# Mutating a nanobody against a stress-response A/B barrel protein

The target is a stress-response A/B barrel domain-containing protein from Verrucomicrobiota.

Target sequence: MKKYLLLAFTALLSSCATIAPPAKSGTVDHVVMFWQKNPGNQEDRKKITDAMDRLRVIEGVQFLDYGTAVSSDRPVVDDSFDVALLVRFTDVAALHAYEADPRHVKEVKEVLLPLTKKIQVYDFTR

Starting nanobody, numbered sequentially along the chain: QVQLVESGGGLVQAGGSLRLSCAASGSISGALQTGWYRQAPGKQRELVAAILLGSILDYADSVKGRFTLSRDNAKNTVYLQMNSLKPEDTAVYYCNVYDGDDYWGQGTQVTVSS

Predicted starting complex, target first:
């Protein structure tokens, strides 16, 4: 009878947290806060975020993501918006090309404007 | 409440030009949409040109390359420069502002003779 010595190798799978590299100098972040016509409406929010997902295809969009407000008791925190959008571009010229792109105009006319009461825009560079 | 007053309409020969003005009683710089609609007799009101979200220019296909929309925020005024006018452009032109509520002007008549 051959006795096989089973060496159990316990592999510890360590997941390393990845740190995203800092945005390159000269990039532009385009931040838009949306207030819905029907505040908190989940179906309208989905239509808005689906439109934002479709905007990722536009040339010059390096990064696009969105989310909802984090509730806060702090007076300095404005948590009154329904959806926040962040879009990153290589420079100001890329931002302007995105704004003028027919696909962007279509989403604004057909989805964003009909469902939106107010917006606030913040553009910043590094 | 914003009041809108259109001016600059009139009678013009085909191929001519007109500039429409819309004076607002208050600030329009924060409006989500600012622009011009038109209505010919027996037709539905249609969009001609708009500034969307303060910066995006949108034109009806029938007026692209001929009409230019602009805004002077200091004067709270919106302009429509209409070049190469055609008889088909004959209509009442209405100024519109949307800021969560819709505001409309009284309209100004544009008549293009052949």
């Amino acid at each position: 009878m051959k006795k096989y010595l089973l060496l159990a190798f316990t592999a510890l799978l360590s997941s390393c947290a990845t740190i995203a590299p800092p945005a390159k100098s000269g990039t532009v972040d385009h931040v838009v806060m949306f207030w819905q016509k029907n505040p908190g409406n989940q179906e309208d929010r989905k239509k808005i975020t689906d439109a934002m997902d479709r905007l990722r295809v536009i040339e010059g969009v390096q990064f696009l993501d969105y989310g909802t407000a984090v509730s806060s008791d702090r007076p300095v925190v404005d948590d009154s918006f329904d959806v926040a959008l962040l879009v990153r571009f290589t420079d100001v010229a890329a931002l302007h090309a995105y704004e003028a792109d027919p696909r962007h105009v279509k989403e604004v006319k057909e989805v964003l404007l009909p469902l939106t009461k107010k917006i606030q825009v913040y553009d910043f560079t590094r | 409440q914003v009041q809108l007053v259109e001016s600059g309409g009139g009678l013009v020969q085909a191929g001519g030009s007109l500039r429409l003005s819309c004076a607002a009683s208050g600030s329009i710089s924060g409006a989500l949409q600012t622009g011009w609609y038109r209505q010919a007799p027996g037709k539905q009101r249609e969009l001609v040109a708009a500034i969307l979200l303060g910066s995006i220019l949108d034109y009806a296909d029938s007026v692209k390359g001929r009409f230019t929309l602009s805004r002077d925020n200091a004067k709270n005024t919106v302009y429509l420069q209409m070049n190469s006018l055609k008889p088909e452009d004959t209509a009442v032109y209405y100024c519109n502002v949307y800021d969560g509520d819709d505001y409309w002007g009284q309209g100004t008549q544009v008549t293009v003779s052949s």

All structures and binding effects here are computed predictions, not measurements.

## L52V

The binder's Leu52, in CDR2, rests against Val108, Lys109 and Leu113 on a helical stretch of the target. If we make L52V, do we lose predicted affinity?

Prediction: Yes, affinity falls, so the starting design remains the parent. Val52 keeps only Leu113, although binder Leu32 picks up target Thr116. Valine probably lacks the reach to span this patch.

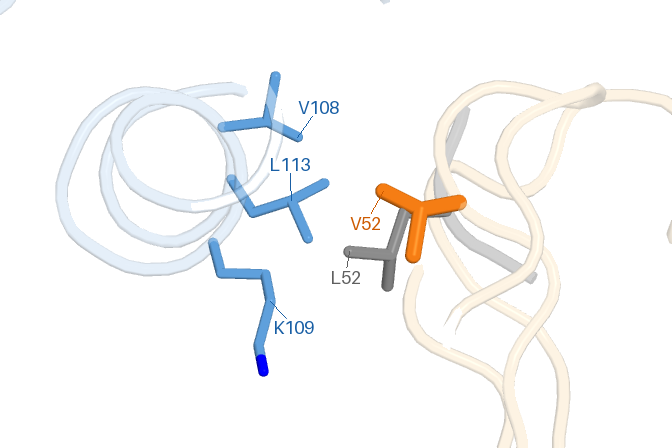
L52V with target Val108, Lys109 and Leu113; the old side chain is gray, the new one orange and target residues blue. Each close-up shows one of several predicted models, with close polar atoms joined by dashes; the text counts only contacts that most of the models share.

## L52P

Take the same leucine and its helical partners. Following L52P, how does the binder compare with the parent?

Prediction: It binds far worse, and we keep leucine. No reliable pose emerges. Proline is short and restricts the backbone, so it may distort CDR2.

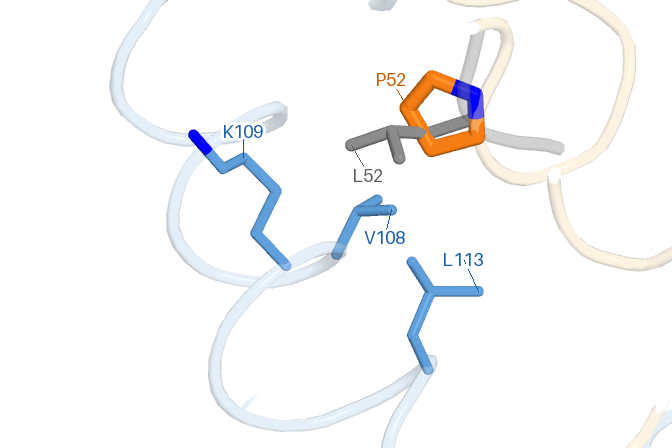
L52P with target Val108, Lys109 and Leu113.

## L52Y

Now an aromatic ring replaces Leu52 against that patch. Is L52Y expected to bind worse?

Prediction: No, better, and it becomes the parent. Tyr52 keeps target Val108, Lys109 and Leu113 and adds Val105, while binder Asp58 stops packing against Lys109. The ring plausibly covers more of the nonpolar surface.

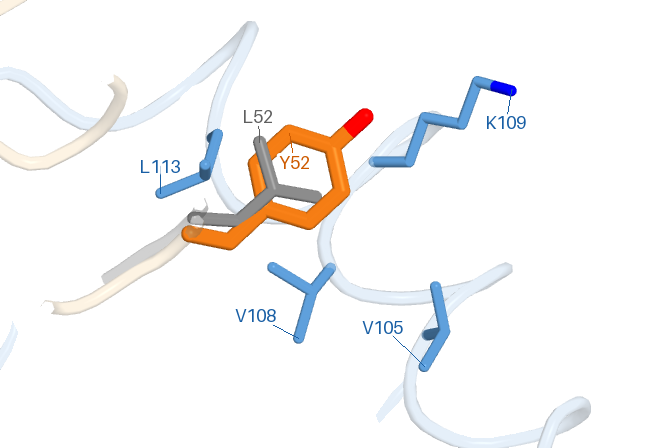
L52Y with target Val105, Val108, Lys109 and Leu113.

## Y98F

In CDR3, Tyr98 lies against target Lys37 and hydrogen-bonds to both that lysine and the Thr116 backbone. If we make Y98F, does modelled affinity drop?

Prediction: Yes, it drops, and the parent stands. Phe98 only grazes target Lys37, Leu113 and Thr116. In this pose, the hydroxyl seems to hold the ring in place.

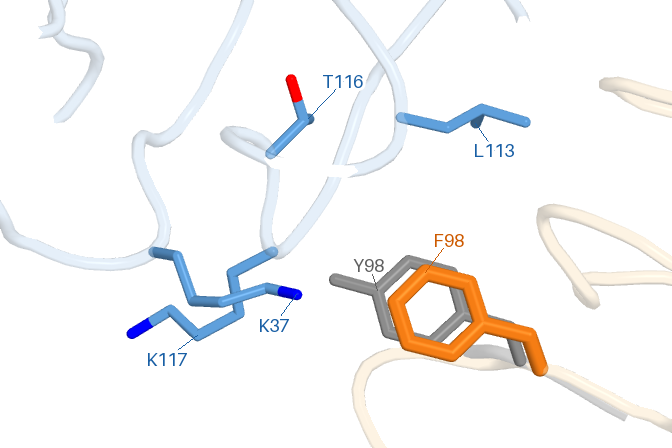
Y98F with target Lys37, Leu113, Thr116 and Lys117.

## L32Y/Q33R/S55I/Y98F

In CDR1, Leu32 contacts target Leu113, Lys117 and Ile119, while Gln33 brushes Leu113. Binder Ser55 skims target Glu99, and Tyr98 retains its hydrogen bonds. Following L32Y/Q33R/S55I/Y98F, how does the design compare?

Prediction: It binds better and becomes the parent. The pose shifts. Tyr32 meets target Val108, Leu113 and Ile119, Ile55 meets Ala100 and Val105, and Phe98 meets Leu113, Lys117 and Ile119. Arg33 stays marginal.

Binder Gly100 gains a backbone-to-backbone hydrogen bond with target Ile119, and binder Leu53 and Asp58 gain packing against Val105 and Lys109, respectively. Tyr52 gives up target Val105 and Val108, and Ile56 loses target Glu99. The new pose may give phenylalanine a nonpolar seat, but no single mutation can take the credit.

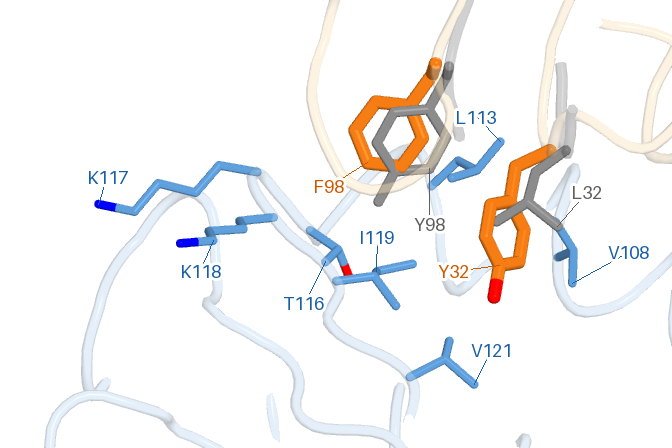
Y98F and L32Y, with the old binder laid onto the new pose, near target Val108, Leu113, Lys117 and Ile119.

## Y32S

Binder Tyr32 bridges the target's helical Val108 and Leu113 and its strand residue Ile119. Is Y32S predicted to bind worse?

Prediction: Yes, far worse, so tyrosine stays. The complex has no dependable pose; serine is probably too small and polar to bridge helix and strand.

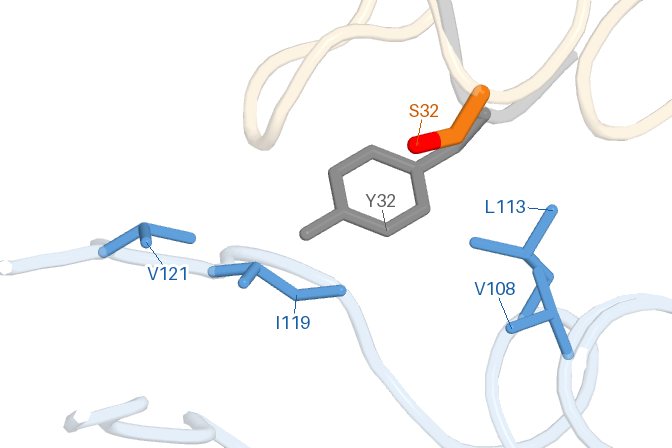
Y32S laid onto the parent's pose, with target Val108, Leu113, Ile119 and Val121.

## Y52A/I55F/I56F/D101G

Binder Tyr52 contacts target Lys109 and Leu113, Ile55 contacts Ala100 and Val105, and Ile56 shares Val105. The binder's Asp101 grazes target Lys118. If we make Y52A/I55F/I56F/D101G, do we lose computed affinity?

Prediction: Yes, it falls sharply, and the parent is retained. No trustworthy pose is found. Losing the ring at 52 and crowding 55 and 56 could both contribute.

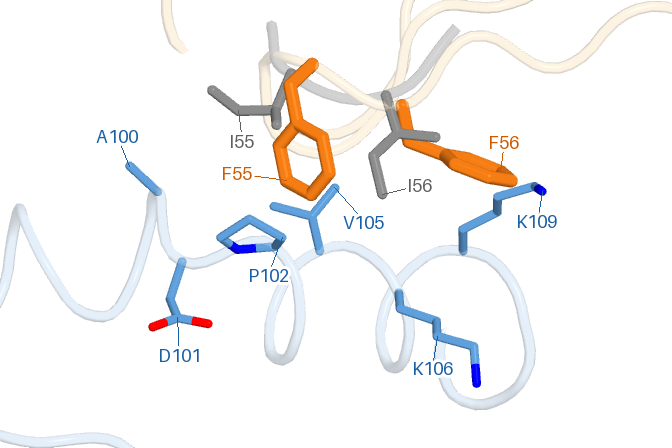
I56F and I55F laid onto the parent's pose, near target Ala100, Pro102, Val105 and Lys109.

## Y52I

Tyr52 still leans on target Lys109 and Leu113. Following Y52I alone, how does the binder compare?

Prediction: It binds far worse, and we keep tyrosine. Ile52 holds only Lys109, and the pose moves. Binder Tyr32, Leu53 and Ile55 lose target Val108, Val105 and Ala100, respectively. New contacts, including a salt bridge from binder Asp101 to target Lys117, apparently cannot compensate. As with valine, branching near the backbone may fit poorly here.

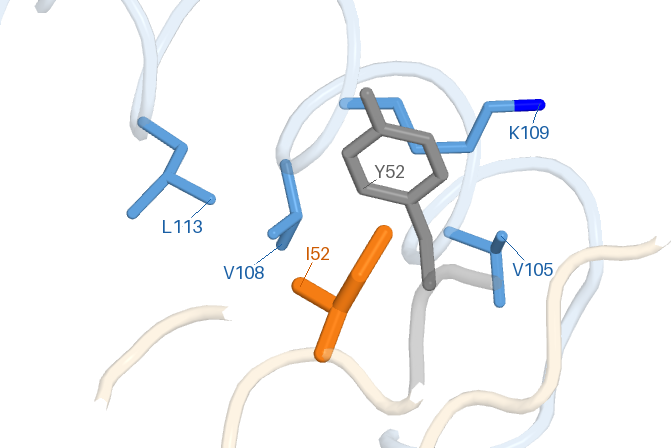
Y52I with target Val105, Val108, Lys109 and Leu113.

## D102E

The binder's Asp102, in CDR3, makes no lasting contact with the target. Should we expect D102E to bind worse?

Prediction: No, better, and this is the new parent. Glu102 has no consistent target partner either, so the contacts do not explain the gain.

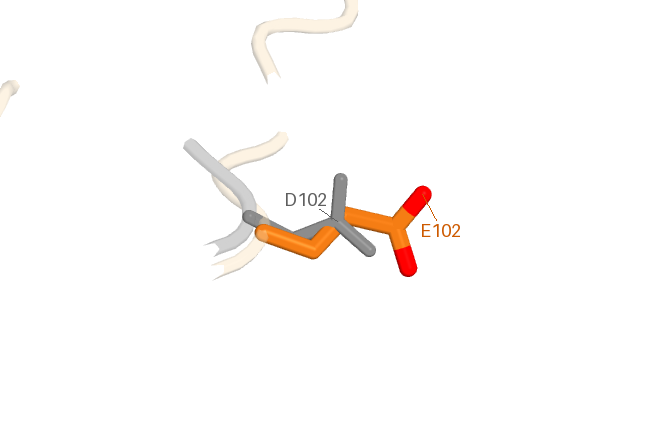
D102E, with no target residue close enough to draw.

## I55T

Binder Ile55 covers target Ala100 and Val105. Does I55T cost predicted affinity?

Prediction: No, affinity is about the same, and the parent keeps isoleucine. Thr55 retains only Ala100, which suggests that this position's contact with Val105 is dispensable.

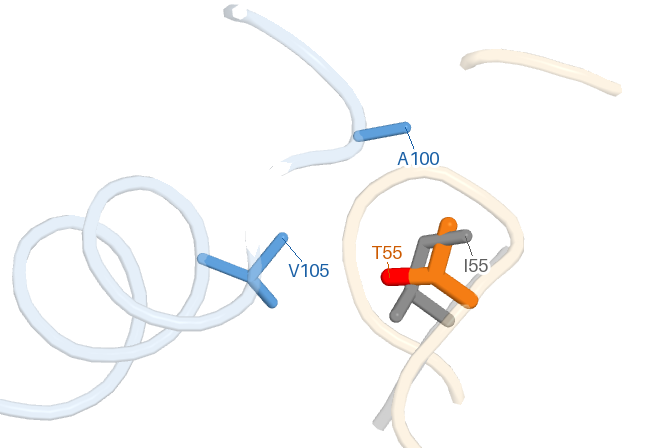
I55T with target Ala100 and Val105.

## R33K/Y52R/L53T/I56W

Binder Arg33 brushes target Leu113, and Tyr52 meets Lys109 and Leu113. Leu53 sits against target Val105 and Val108, and Ile56 against Val105. Following R33K/Y52R/L53T/I56W, how does the design fare?

Prediction: It binds far worse and is dropped. Its placement is uncertain. Arginine near target Lys109 may be repelled, and threonine may cover the valines poorly, but these effects cannot be separated.

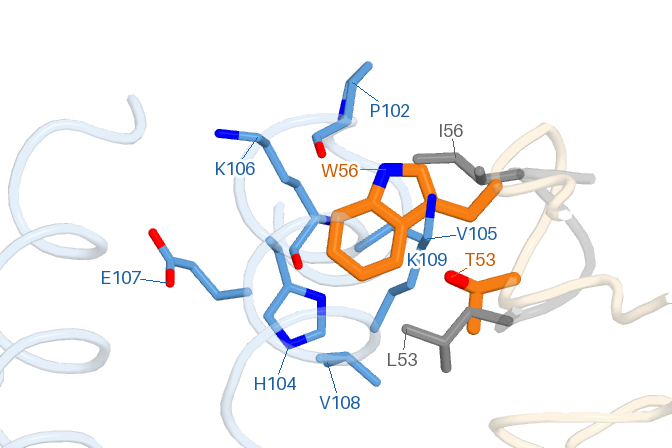
I56W and L53T laid onto the parent's pose, near target His104, Val105, Val108 and Lys109.

## L53W/I55M/F98I/G100W

Binder Leu53 and Ile55 share target Val105. Phe98 nestles among target Leu113, Thr116, Lys117 and Ile119, and binder Gly100 bonds to the Ile119 backbone. Is L53W/I55M/F98I/G100W expected to bind worse?

Prediction: Yes, far worse, leaving the parent unchanged. There is no convincing pose. The tryptophans may crowd the interface, or the ring at 98 may be missed.

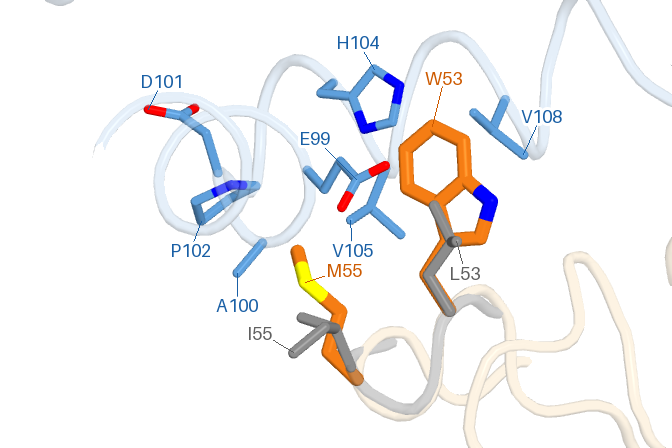
L53W and I55M laid onto the parent's pose, near target Ala100, His104, Val105 and Val108.

## I56H

Ile56, in CDR2, touches target Val105. If we make I56H, do we lose modelled affinity?

Prediction: No, affinity is roughly kept, though the mutation is not carried forward. His56 also touches Val105, so this position seems to tolerate some polarity.

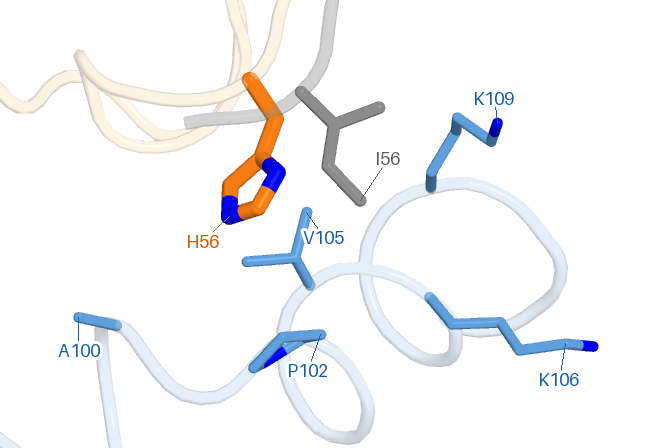
I56H with target Ala100, Pro102, Val105, Lys106 and Lys109.

## Y32F/L53F/I55V/D58L

Binder Tyr32 and Leu53 share target Val108, and Ile55 covers Ala100 and Val105. Asp58, in CDR2, forms a salt bridge with target Lys109. Following Y32F/L53F/I55V/D58L, how does the binder compare?

Prediction: It binds far worse, and the parent stands. No pose can be trusted. Leucine cannot form the salt bridge, but the missing hydroxyl at 32 or the bulk at 53 could also matter.

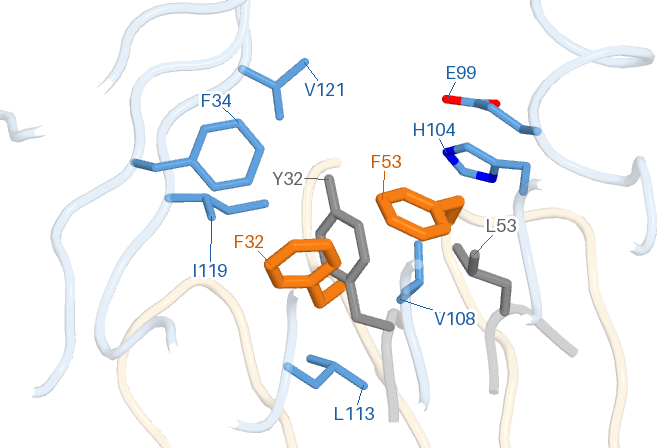
Y32F and L53F near target Phe34, His104, Val108, Leu113 and Ile119.

## F98L

The binder's Phe98 ring lies between target Leu113 and the stretch carrying Thr116, Lys117 and Ile119. Is F98L predicted to bind worse?

Prediction: Yes, far worse, so phenylalanine stays. The binder finds no clear placement, which suggests that nonpolar character is insufficient without the ring's size and flatness.

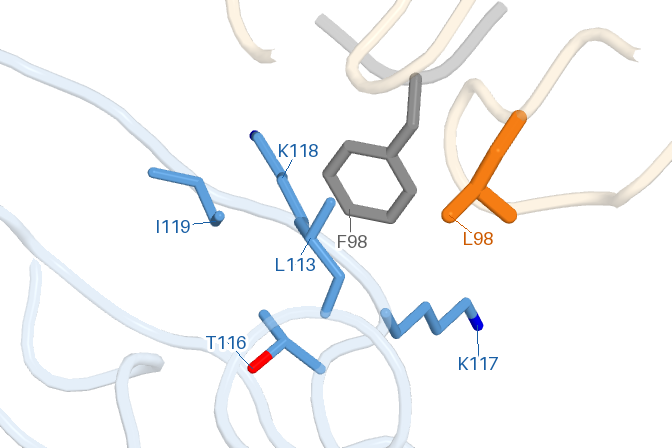
F98L with target Leu113, Thr116, Lys117, Lys118 and Ile119.

## F98Y

Phe98 occupies that same seat, and F98Y restores the starting residue. Do we lose predicted affinity?

Prediction: Yes, it falls steeply, and we keep the parent. Tyr98 returns to target Lys37 and hydrogen-bonds to the Thr116 backbone. The pose shifts: binder Tyr32, Leu53 and Ile55 lose target Val108, Val105 and Ala100, respectively, although Tyr32 gains strand contacts and Tyr52 regains Val108. The hydroxyl that helped earlier may now favor a pose that suits the other residues less well.

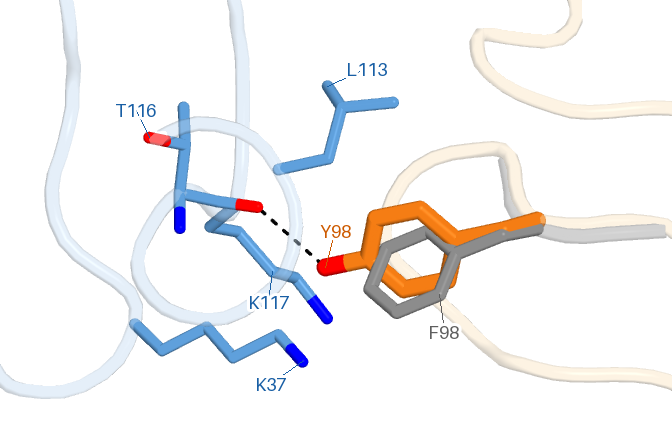
F98Y, with the old binder laid onto the new pose, near target Lys37, Leu113, Thr116 and Lys117.

## What this target wants

The best design carries L32Y/Q33R/L52Y/S55I/Y98F/D102E. It is predicted to bind far better than the start, with a confidently modelled interface.

Final sequence: QVQLVESGGGLVQAGGSLRLSCAASGSISGAYRTGWYRQAPGKQRELVAAIYLGIILDYADSVKGRFTLSRDNAKNTVYLQMNSLKPEDTAVYYCNVFDGDEYWGQGTQVTVSS

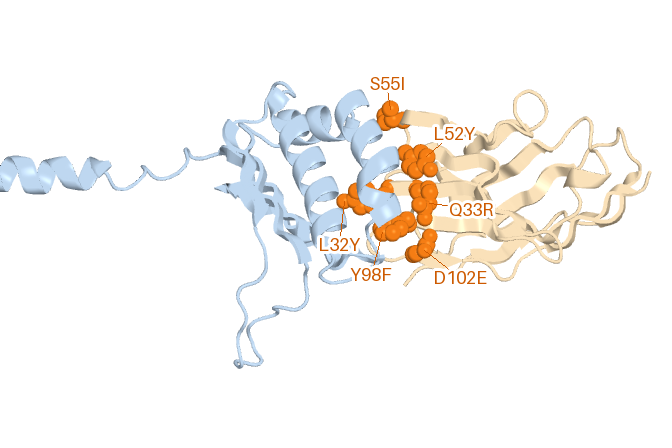
The final complex, with the target pale blue, the binder pale orange and side chains that differ from the start as orange spheres.

The predictions favor aromatic rings across the target's helix and neighboring strand: binder Tyr32 on Val108, Leu113 and Ile119, Tyr52 on Lys109 and Leu113, and Phe98 between Leu113 and Ile119. Binder Leu53 covers target Val105 and Val108, Asp58 pairs with Lys109, and Gly100 bonds to the Ile119 backbone, though none of these three is tested alone. Binder positions 55 and 56 are more forgiving, accepting threonine and histidine, respectively. Glu102 is favored for no evident reason.

The predictions disfavor valine, isoleucine or proline at binder position 52, serine at 32, and leucine at 98. The hydroxyl at 98 depends on context: it is favored in the early pose and best avoided in the final one.